# Shaping a minibinder against an IS4 family transposase

The starting design is a helical minibinder of 87 residues with no reliably predicted position on its target, an IS4 family transposase from Rickettsieae. Every structure and binding outcome here is computed from a model, not measured.

Target sequence, possibly a single domain of the protein: MIIAWRVLFLTYIGRYHPSLSCELFYEEVEWKSVYIIAYKKPPPNNAPSIGKINKIIAGFGGFLNRKSDKAPGIKSMWIGLQRLRDFTLPFKTFNSLKTYG

Starting binder sequence: SSALMKLMESLLSRDFKDKEEVLEALAELGEVIESPEDFRAAKAFVKMLGQMAEKNGNEEIAELIKDFLDDLAEVLEFMEEEEEESQ

Predicted complex (target, then binder):
């Protein structure tokens, strides 16, 4: 339930306000992990736009960013965000233990 | 949840001028939902906001809210389908 609300919100922000910085909505570890997963390269120093990051995330869920000026749909975002969360969950857990320890 | 109730009261006093302000309100609501009861209350509240926007002639805002709620229902169906396929 709560996850569904977040997925919709992130999708709609990327659709209607694609130029906003993704750091307003994603943790640093999340958006940097997107670049490592997608390109196997160091992430940029500055956070990219939410529109750009969402297209990459949706690619994890099957979104084909061909000649498209359209934002990703709900299904590809939902699958992509789950895969991103699965990748980052162990890292967040270890950091959380350090913060509270 | 008193955080949810307080936020909903605050949102009733806001004049939503564009889609960005509505999306910010949706984000704030999502941050305070902690239970299924909170989720249902927030969903009903957002539906009411959409009806108010339609009545006030804010067609763009009303359409955004309607699309959000329709898509929310679709995502919930995807979650149920995936759980069945994962057995």
């Amino acid at each position: 339930m709560i996850i569904a609300w977040r997925v919709l919100f992130l999708t709609y922000i990327g659709r209607y306000h694609p130029s906003l910085s993704c750091e307003l909505f994603y943790e640093e570890v999340e958006w940097k992990s997107v670049y490592i997963i997608a390109y196997k390269k160091p992430p940029p120093n500055n956070a990219p736009s939410i529109g750009k990051i969402n297209k990459i995330i949706a690619g994890f869920g099957g979104f084909l960013n061909r000649k498209s000026d359209k934002a990703p749909g709900i299904k590809s975002m939902w699958i992509g965000l789950q895969r991103l969360r699965d990748f980052t969950l162990p890292f967040k857990t270890f950091n959380s233990l350090k913060t509270y320890g | 949840s008193s955080a949810l109730m307080k936020l909903m009261e605050s949102l009733l006093s806001r004049d939503f001028k564009d889609k960005e302000e509505v999306l910010e309100a949706l984000a704030e609501l999502g941050e305070v939902i902690e239970s299924p009861e909170d989720f249902r209350a927030a969903k009903a509240f957002v539906k009411m906001l959409g009806q108010m926007a339609e009545k006030n002639g804010n067609e763009e805002i009303a359409e955004l809210i309607k699309d959000f709620l329709d898509d929310l229902a679709e995502v919930l169906e995807f979650m149920e389908e995936e759980e069945e396929e994962s057995q």

Each variant is made from the best design so far, called the parent, and is compared with it.

## Helices 2 and 4 of the binder

With A27Y and L76F, the binder is predicted to grip the target about as well as before. In the model, Tyr27 on helix 2 lies against target Phe9, and Phe76 on helix 4 meets target Met1. Both rings find hydrophobic partners without a net gain, so the starting design remains the parent.

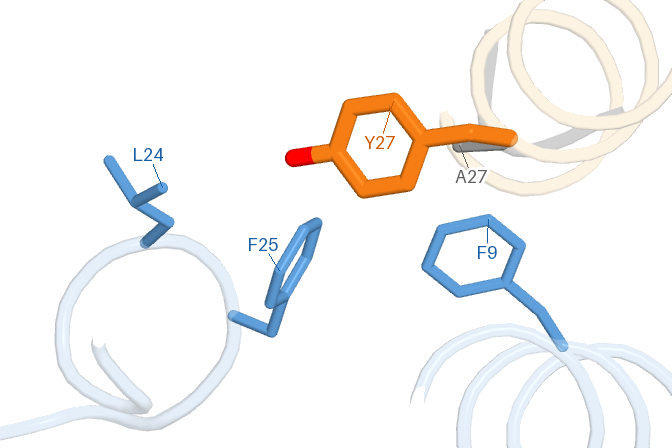
A27Y beside target Phe9, Leu24 and Phe25, with the old side chain gray, the new one orange and the target's residues blue. Each close-up shows one of several predicted models, with close polar atoms joined by dashes; the description keeps to bonds found in a majority of the models.

The A27M and D71L variant shows improved predicted binding. The binder now adopts a defined pose, with Met27 against target Phe9 and Phe25, and Leu71 against target Leu8, Thr11 and Tyr12. Replacing aspartate with leucine plausibly avoids burying a charge on a largely nonpolar surface, although neither mutation can be credited alone. Both are carried forward.

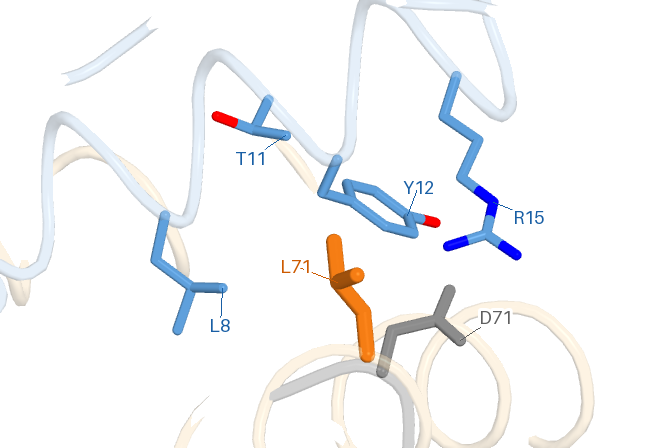
D71L with target Leu8, Thr11, Tyr12 and Arg15, the old binder laid onto the new pose.

For L23Y with E74P, predicted affinity is severely compromised. In the parent, Leu23 rests on target Tyr12, Ile13 and His17, and Glu74 forms a salt bridge with target Arg15. The variant has no dependable pose. Proline removes the charge and may bend helix 4, while tyrosine may crowd the leucine's site, so either could be responsible.

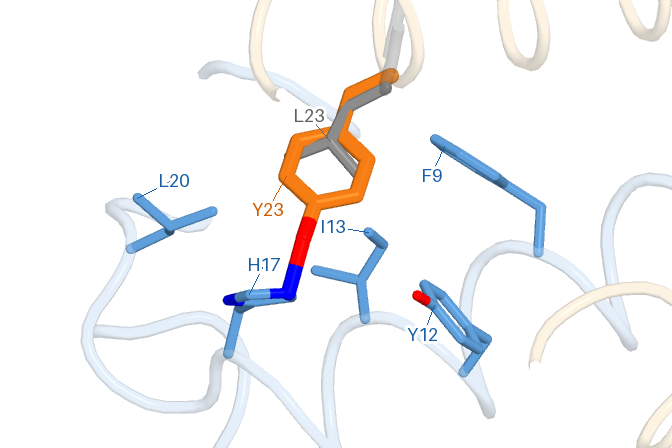
L23Y among target Phe9, Tyr12, Ile13, His17 and Leu20.

## Around the target's Trp5

If V46S is made, the parent is expected to be much the better binder. Val46 on helix 3 touches target Trp5, and with serine there the model cannot place the binder reliably. A small hydroxyl side chain is probably a poor cover for the broad indole ring.

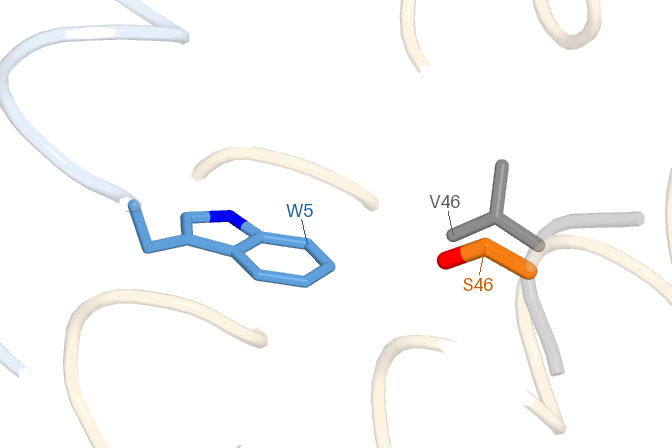
V46S next to target Trp5.

A42V is predicted to make the binder bind worse. Ala42, one turn earlier on helix 3, also sits against target Trp5, and the pose becomes uncertain with valine. Both side chains are hydrophobic, which suggests that the difficulty is a lack of room for valine's branch.

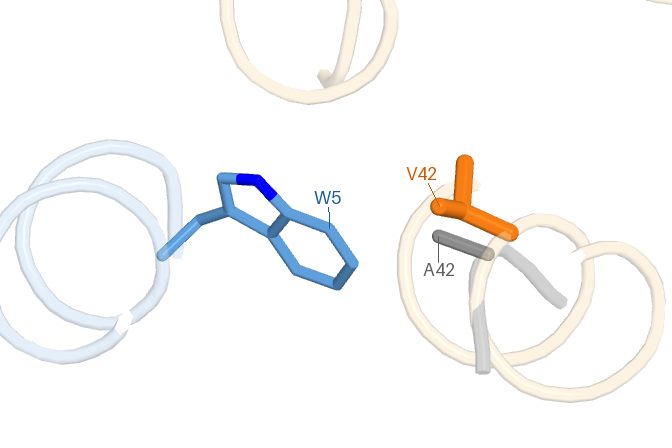
A42V next to target Trp5.

With G30T, the modelled grip weakens. The parent's Gly30 on helix 2 only grazes target Trp5, whereas threonine presses against both Trp5 and Phe9. The added contact does not explain the loss, though a branched side chain might keep the helix from settling close to the target.

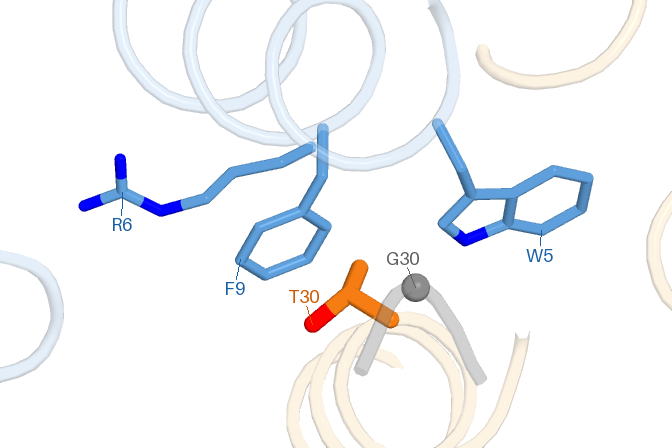
G30T with target Trp5, Arg6 and Phe9.

The G30P variant shows greatly reduced binding in the prediction. Glycine's light touch on target Trp5 gives way to a complex with no settled arrangement. Proline adds bulk and lacks the amide hydrogen needed for helical hydrogen bonding, so it may distort this end of helix 2.

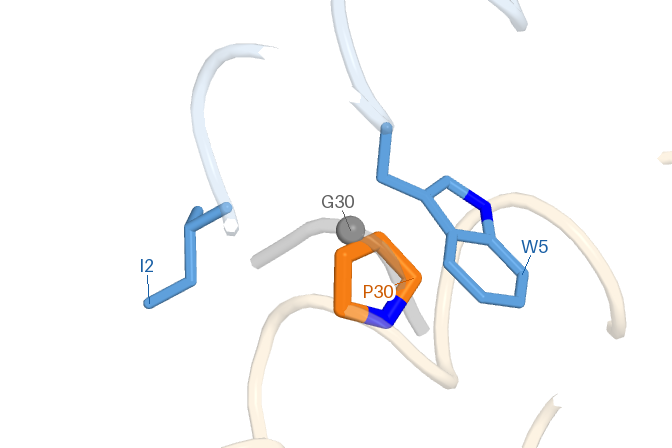
G30P with target Ile2 and Trp5.

## Along the target helix from Trp5 to Tyr12

Predicted affinity for F68L falls sharply. The parent's Phe68 reaches from helix 4 across target Trp5, Leu8, Phe9 and Tyr12, and the leucine variant finds no convincing pose. Leucine keeps the hydrophobic character but probably cannot fill this aromatic site as a flat phenyl ring does.

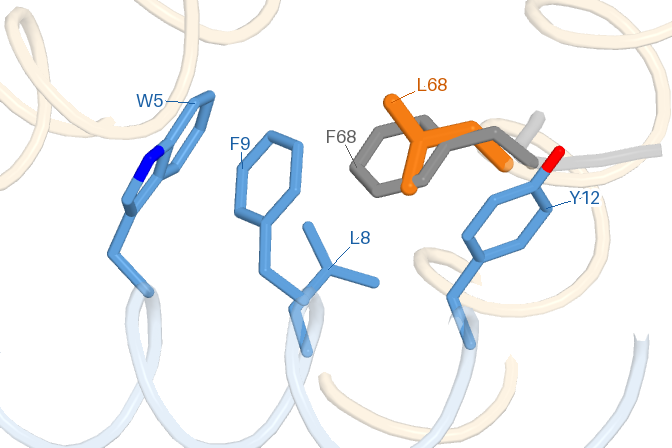
F68L among target Trp5, Leu8, Phe9 and Tyr12.

If L64T goes ahead, the parent is predicted to remain far the stronger binder. Its Leu64 leans on target Tyr12, and threonine leaves the placement unresolved. Shorter, more polar and less comfortable in a helix, threonine may fail to cover the tyrosine ring.

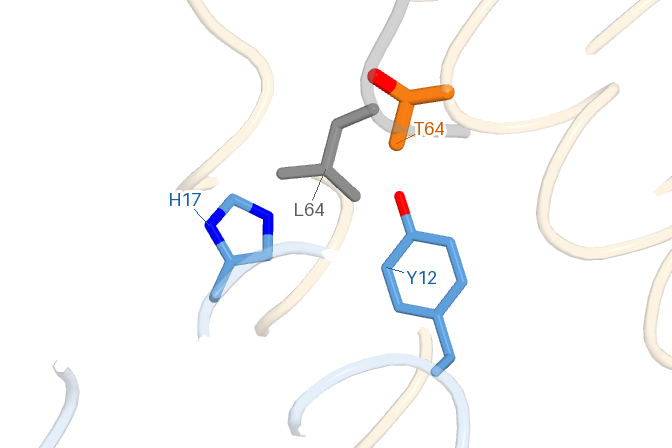
L64T near target Tyr12 and His17.

A42Y makes the binder bind far worse in the model. The contact between its Ala42 and target Trp5 is again replaced by an uncertain pose. Valine hurts here and the larger tyrosine hurts more, as expected of a space that fits little beyond a methyl group.

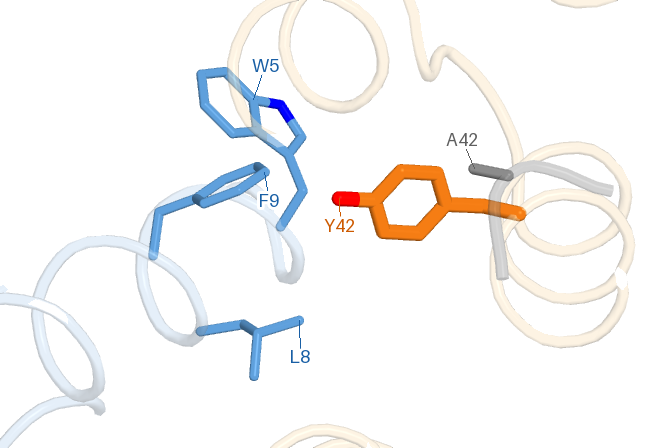
A42Y with target Trp5, Leu8 and Phe9.

## The inner face of helix 4

With F78I, the binder is predicted to grip the target far better. Its Phe78 makes no lasting contact, whereas Ile78 nestles against target Ile74, Lys75 and Trp78. Elsewhere, binder Pro36 gains target Met1, Leu71 gains target Ile74, and Val75 gains target Trp78, while Met27 leaves target Phe25. The more compact side chain seems to let the binder resettle, bringing helix 4 onto a second hydrophobic patch. F78I joins A27M and D71L in the parent.

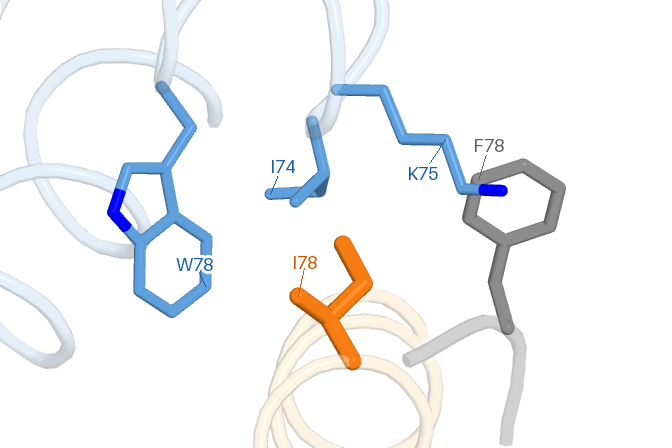
F78I with target Ile74, Lys75 and Trp78, the old binder laid onto the new pose.

The L72K variant shows much weaker predicted binding. Leu72 in the parent lies against target Trp5 and Leu8, and with lysine no clear pose emerges. The likely cost is a positive charge pushed between nonpolar surfaces.

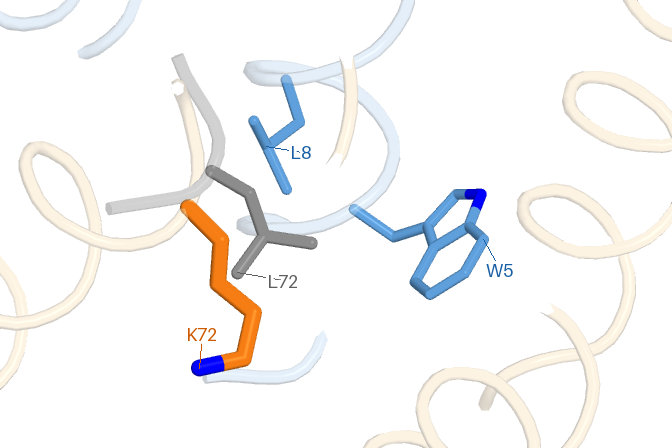
L72K beside target Trp5 and Leu8.

For L71N, computed affinity is badly compromised. The binder's Leu71 links target Thr11 and Tyr12 with target Ile74, and the asparagine variant cannot be positioned with confidence. Asparagine is close to leucine in size, so polarity is the likelier problem. This fits the unsettled starting design, which has aspartate here.

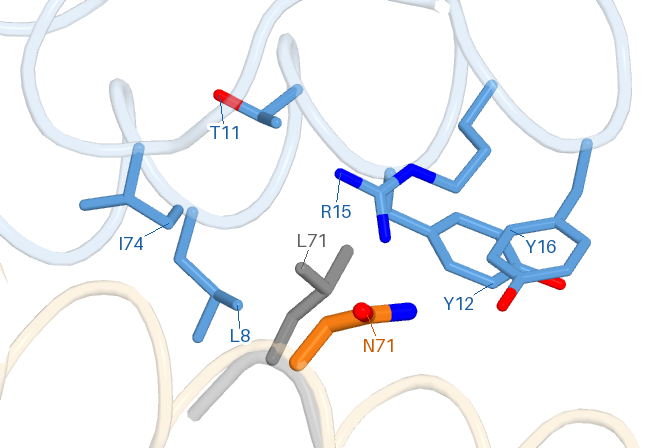
L71N with target Leu8, Thr11, Tyr12 and Ile74 among the residues drawn, the variant laid onto the parent's pose.

If L64Y is introduced, the parent is predicted to be outperformed. Like leucine, Tyr64 rests on target Tyr12, but it adds a backbone hydrogen bond to that residue and both touches and hydrogen bonds to target His17. Binder Leu23 trades target His17 for Phe9, while Val46 loses target Trp5 and Phe68 loses target Phe9. Unlike threonine, tyrosine appears long enough to keep the nonpolar contact and also reach a polar partner. L64Y is carried forward.

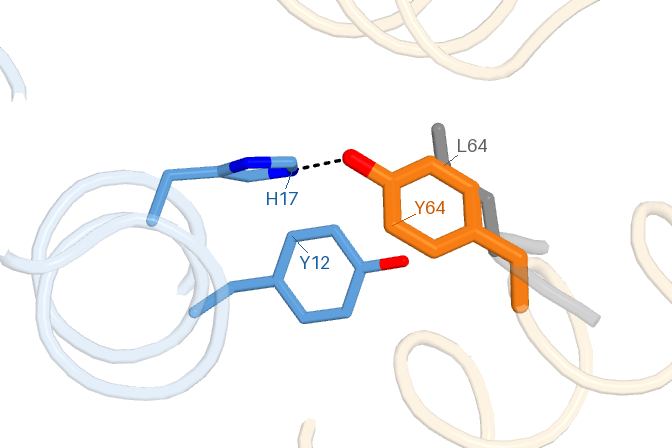
L64Y with target Tyr12 and His17.

## The binder's amino-terminal helices and the tip of helix 4

Together, S2L and L26F are predicted to make the binder bind worse. Position 2 on helix 1 has no stable target contact with either side chain. Phe26 keeps the backbone hydrogen bond to target Trp5 and the contact with Phe9 that Leu26 makes, and it also reaches target Tyr12. These contacts do not account for the decline, which cannot be assigned to either mutation alone. Neither is kept.

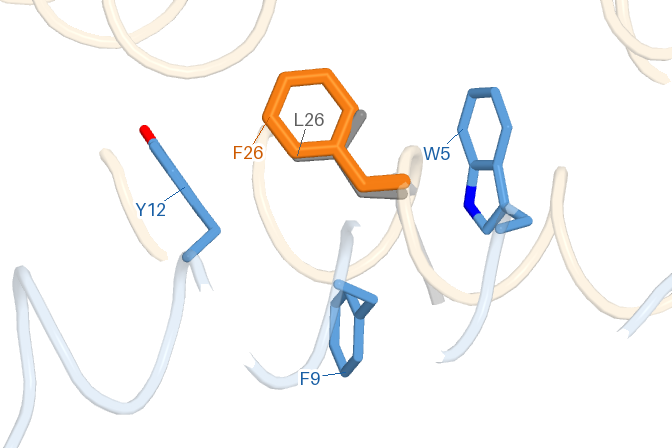
L26F with target Trp5, Phe9 and Tyr12.

With V75L and I78V, the predicted grip is weaker. Leu75 retains target Ala4, Ile74 and Trp78 but loses Leu8, while Val78 keeps target Trp78 and adds Lys75. Binder Leu23 moves from target Phe9 back to His17, Leu26 gains target Tyr12, Val46 regains target Trp5, and Glu74 loses target Ile74. Shifting bulk along helix 4 may seat the binder less snugly, but these mixed changes point to no single cause. The parent stands.

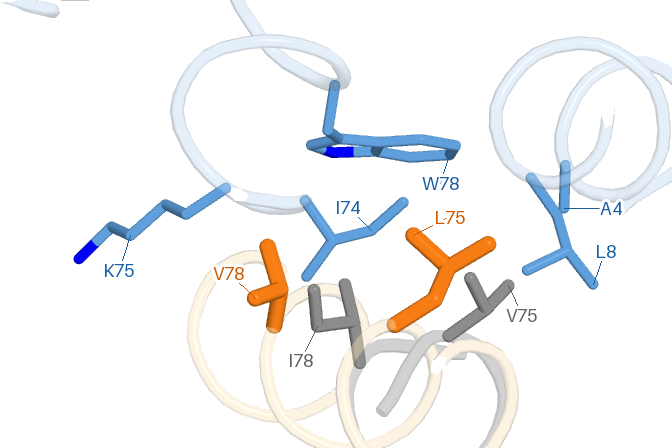
V75L and I78V with target Ala4, Leu8, Ile74, Lys75 and Trp78.

## The whole interface

The best design carries A27M, L64Y, D71L and F78I. It has a confidently modelled interface and is predicted to bind far better than the starting design.

Final binder sequence: SSALMKLMESLLSRDFKDKEEVLEALMELGEVIESPEDFRAAKAFVKMLGQMAEKNGNEEIAEYIKDFLDLLAEVLEIMEEEEEESQ

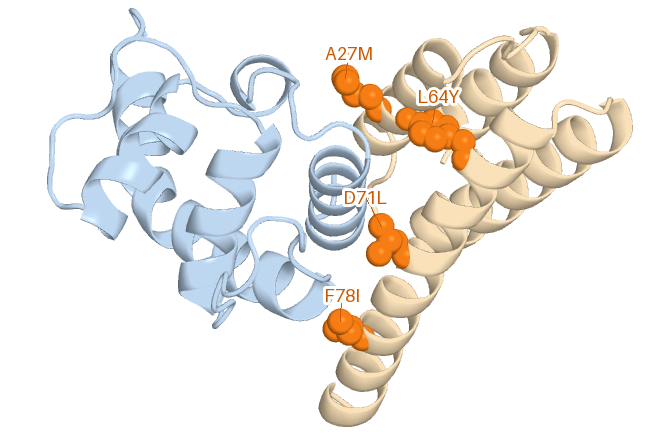
The final complex, with the target pale blue, the binder pale orange and the side chains that differ from the start as orange spheres.

The predictions favor a closely fitted hydrophobic face over target Trp5, Leu8, Phe9 and Tyr12. On the binder's helix 4, that means an aromatic ring at 68 and leucines at 71 and 72. Binder Leu23, Leu26 and Met27 cover target Phe9, while Leu29, Ile33, Phe39 and Ala42 surround target Trp5. Backbone hydrogen bonds join binder Leu26 to target Trp5 and binder Ile33 to target Ile2.

At the edges, the models prefer tyrosine at binder position 64, reaching target Tyr12 and His17, and the compact, branched pair Val75 and Ile78 against the patch around target Trp78. They also favor keeping binder Gly30 and Ala42 small and position 46 nonpolar.

The changes to avoid, by these predictions, are polar or charged side chains in the hydrophobic face, proline in the contacting helices, and extra bulk close to target Trp5. A side chain that touches more of this target does not necessarily improve predicted binding, so its size and shape need to suit the space available.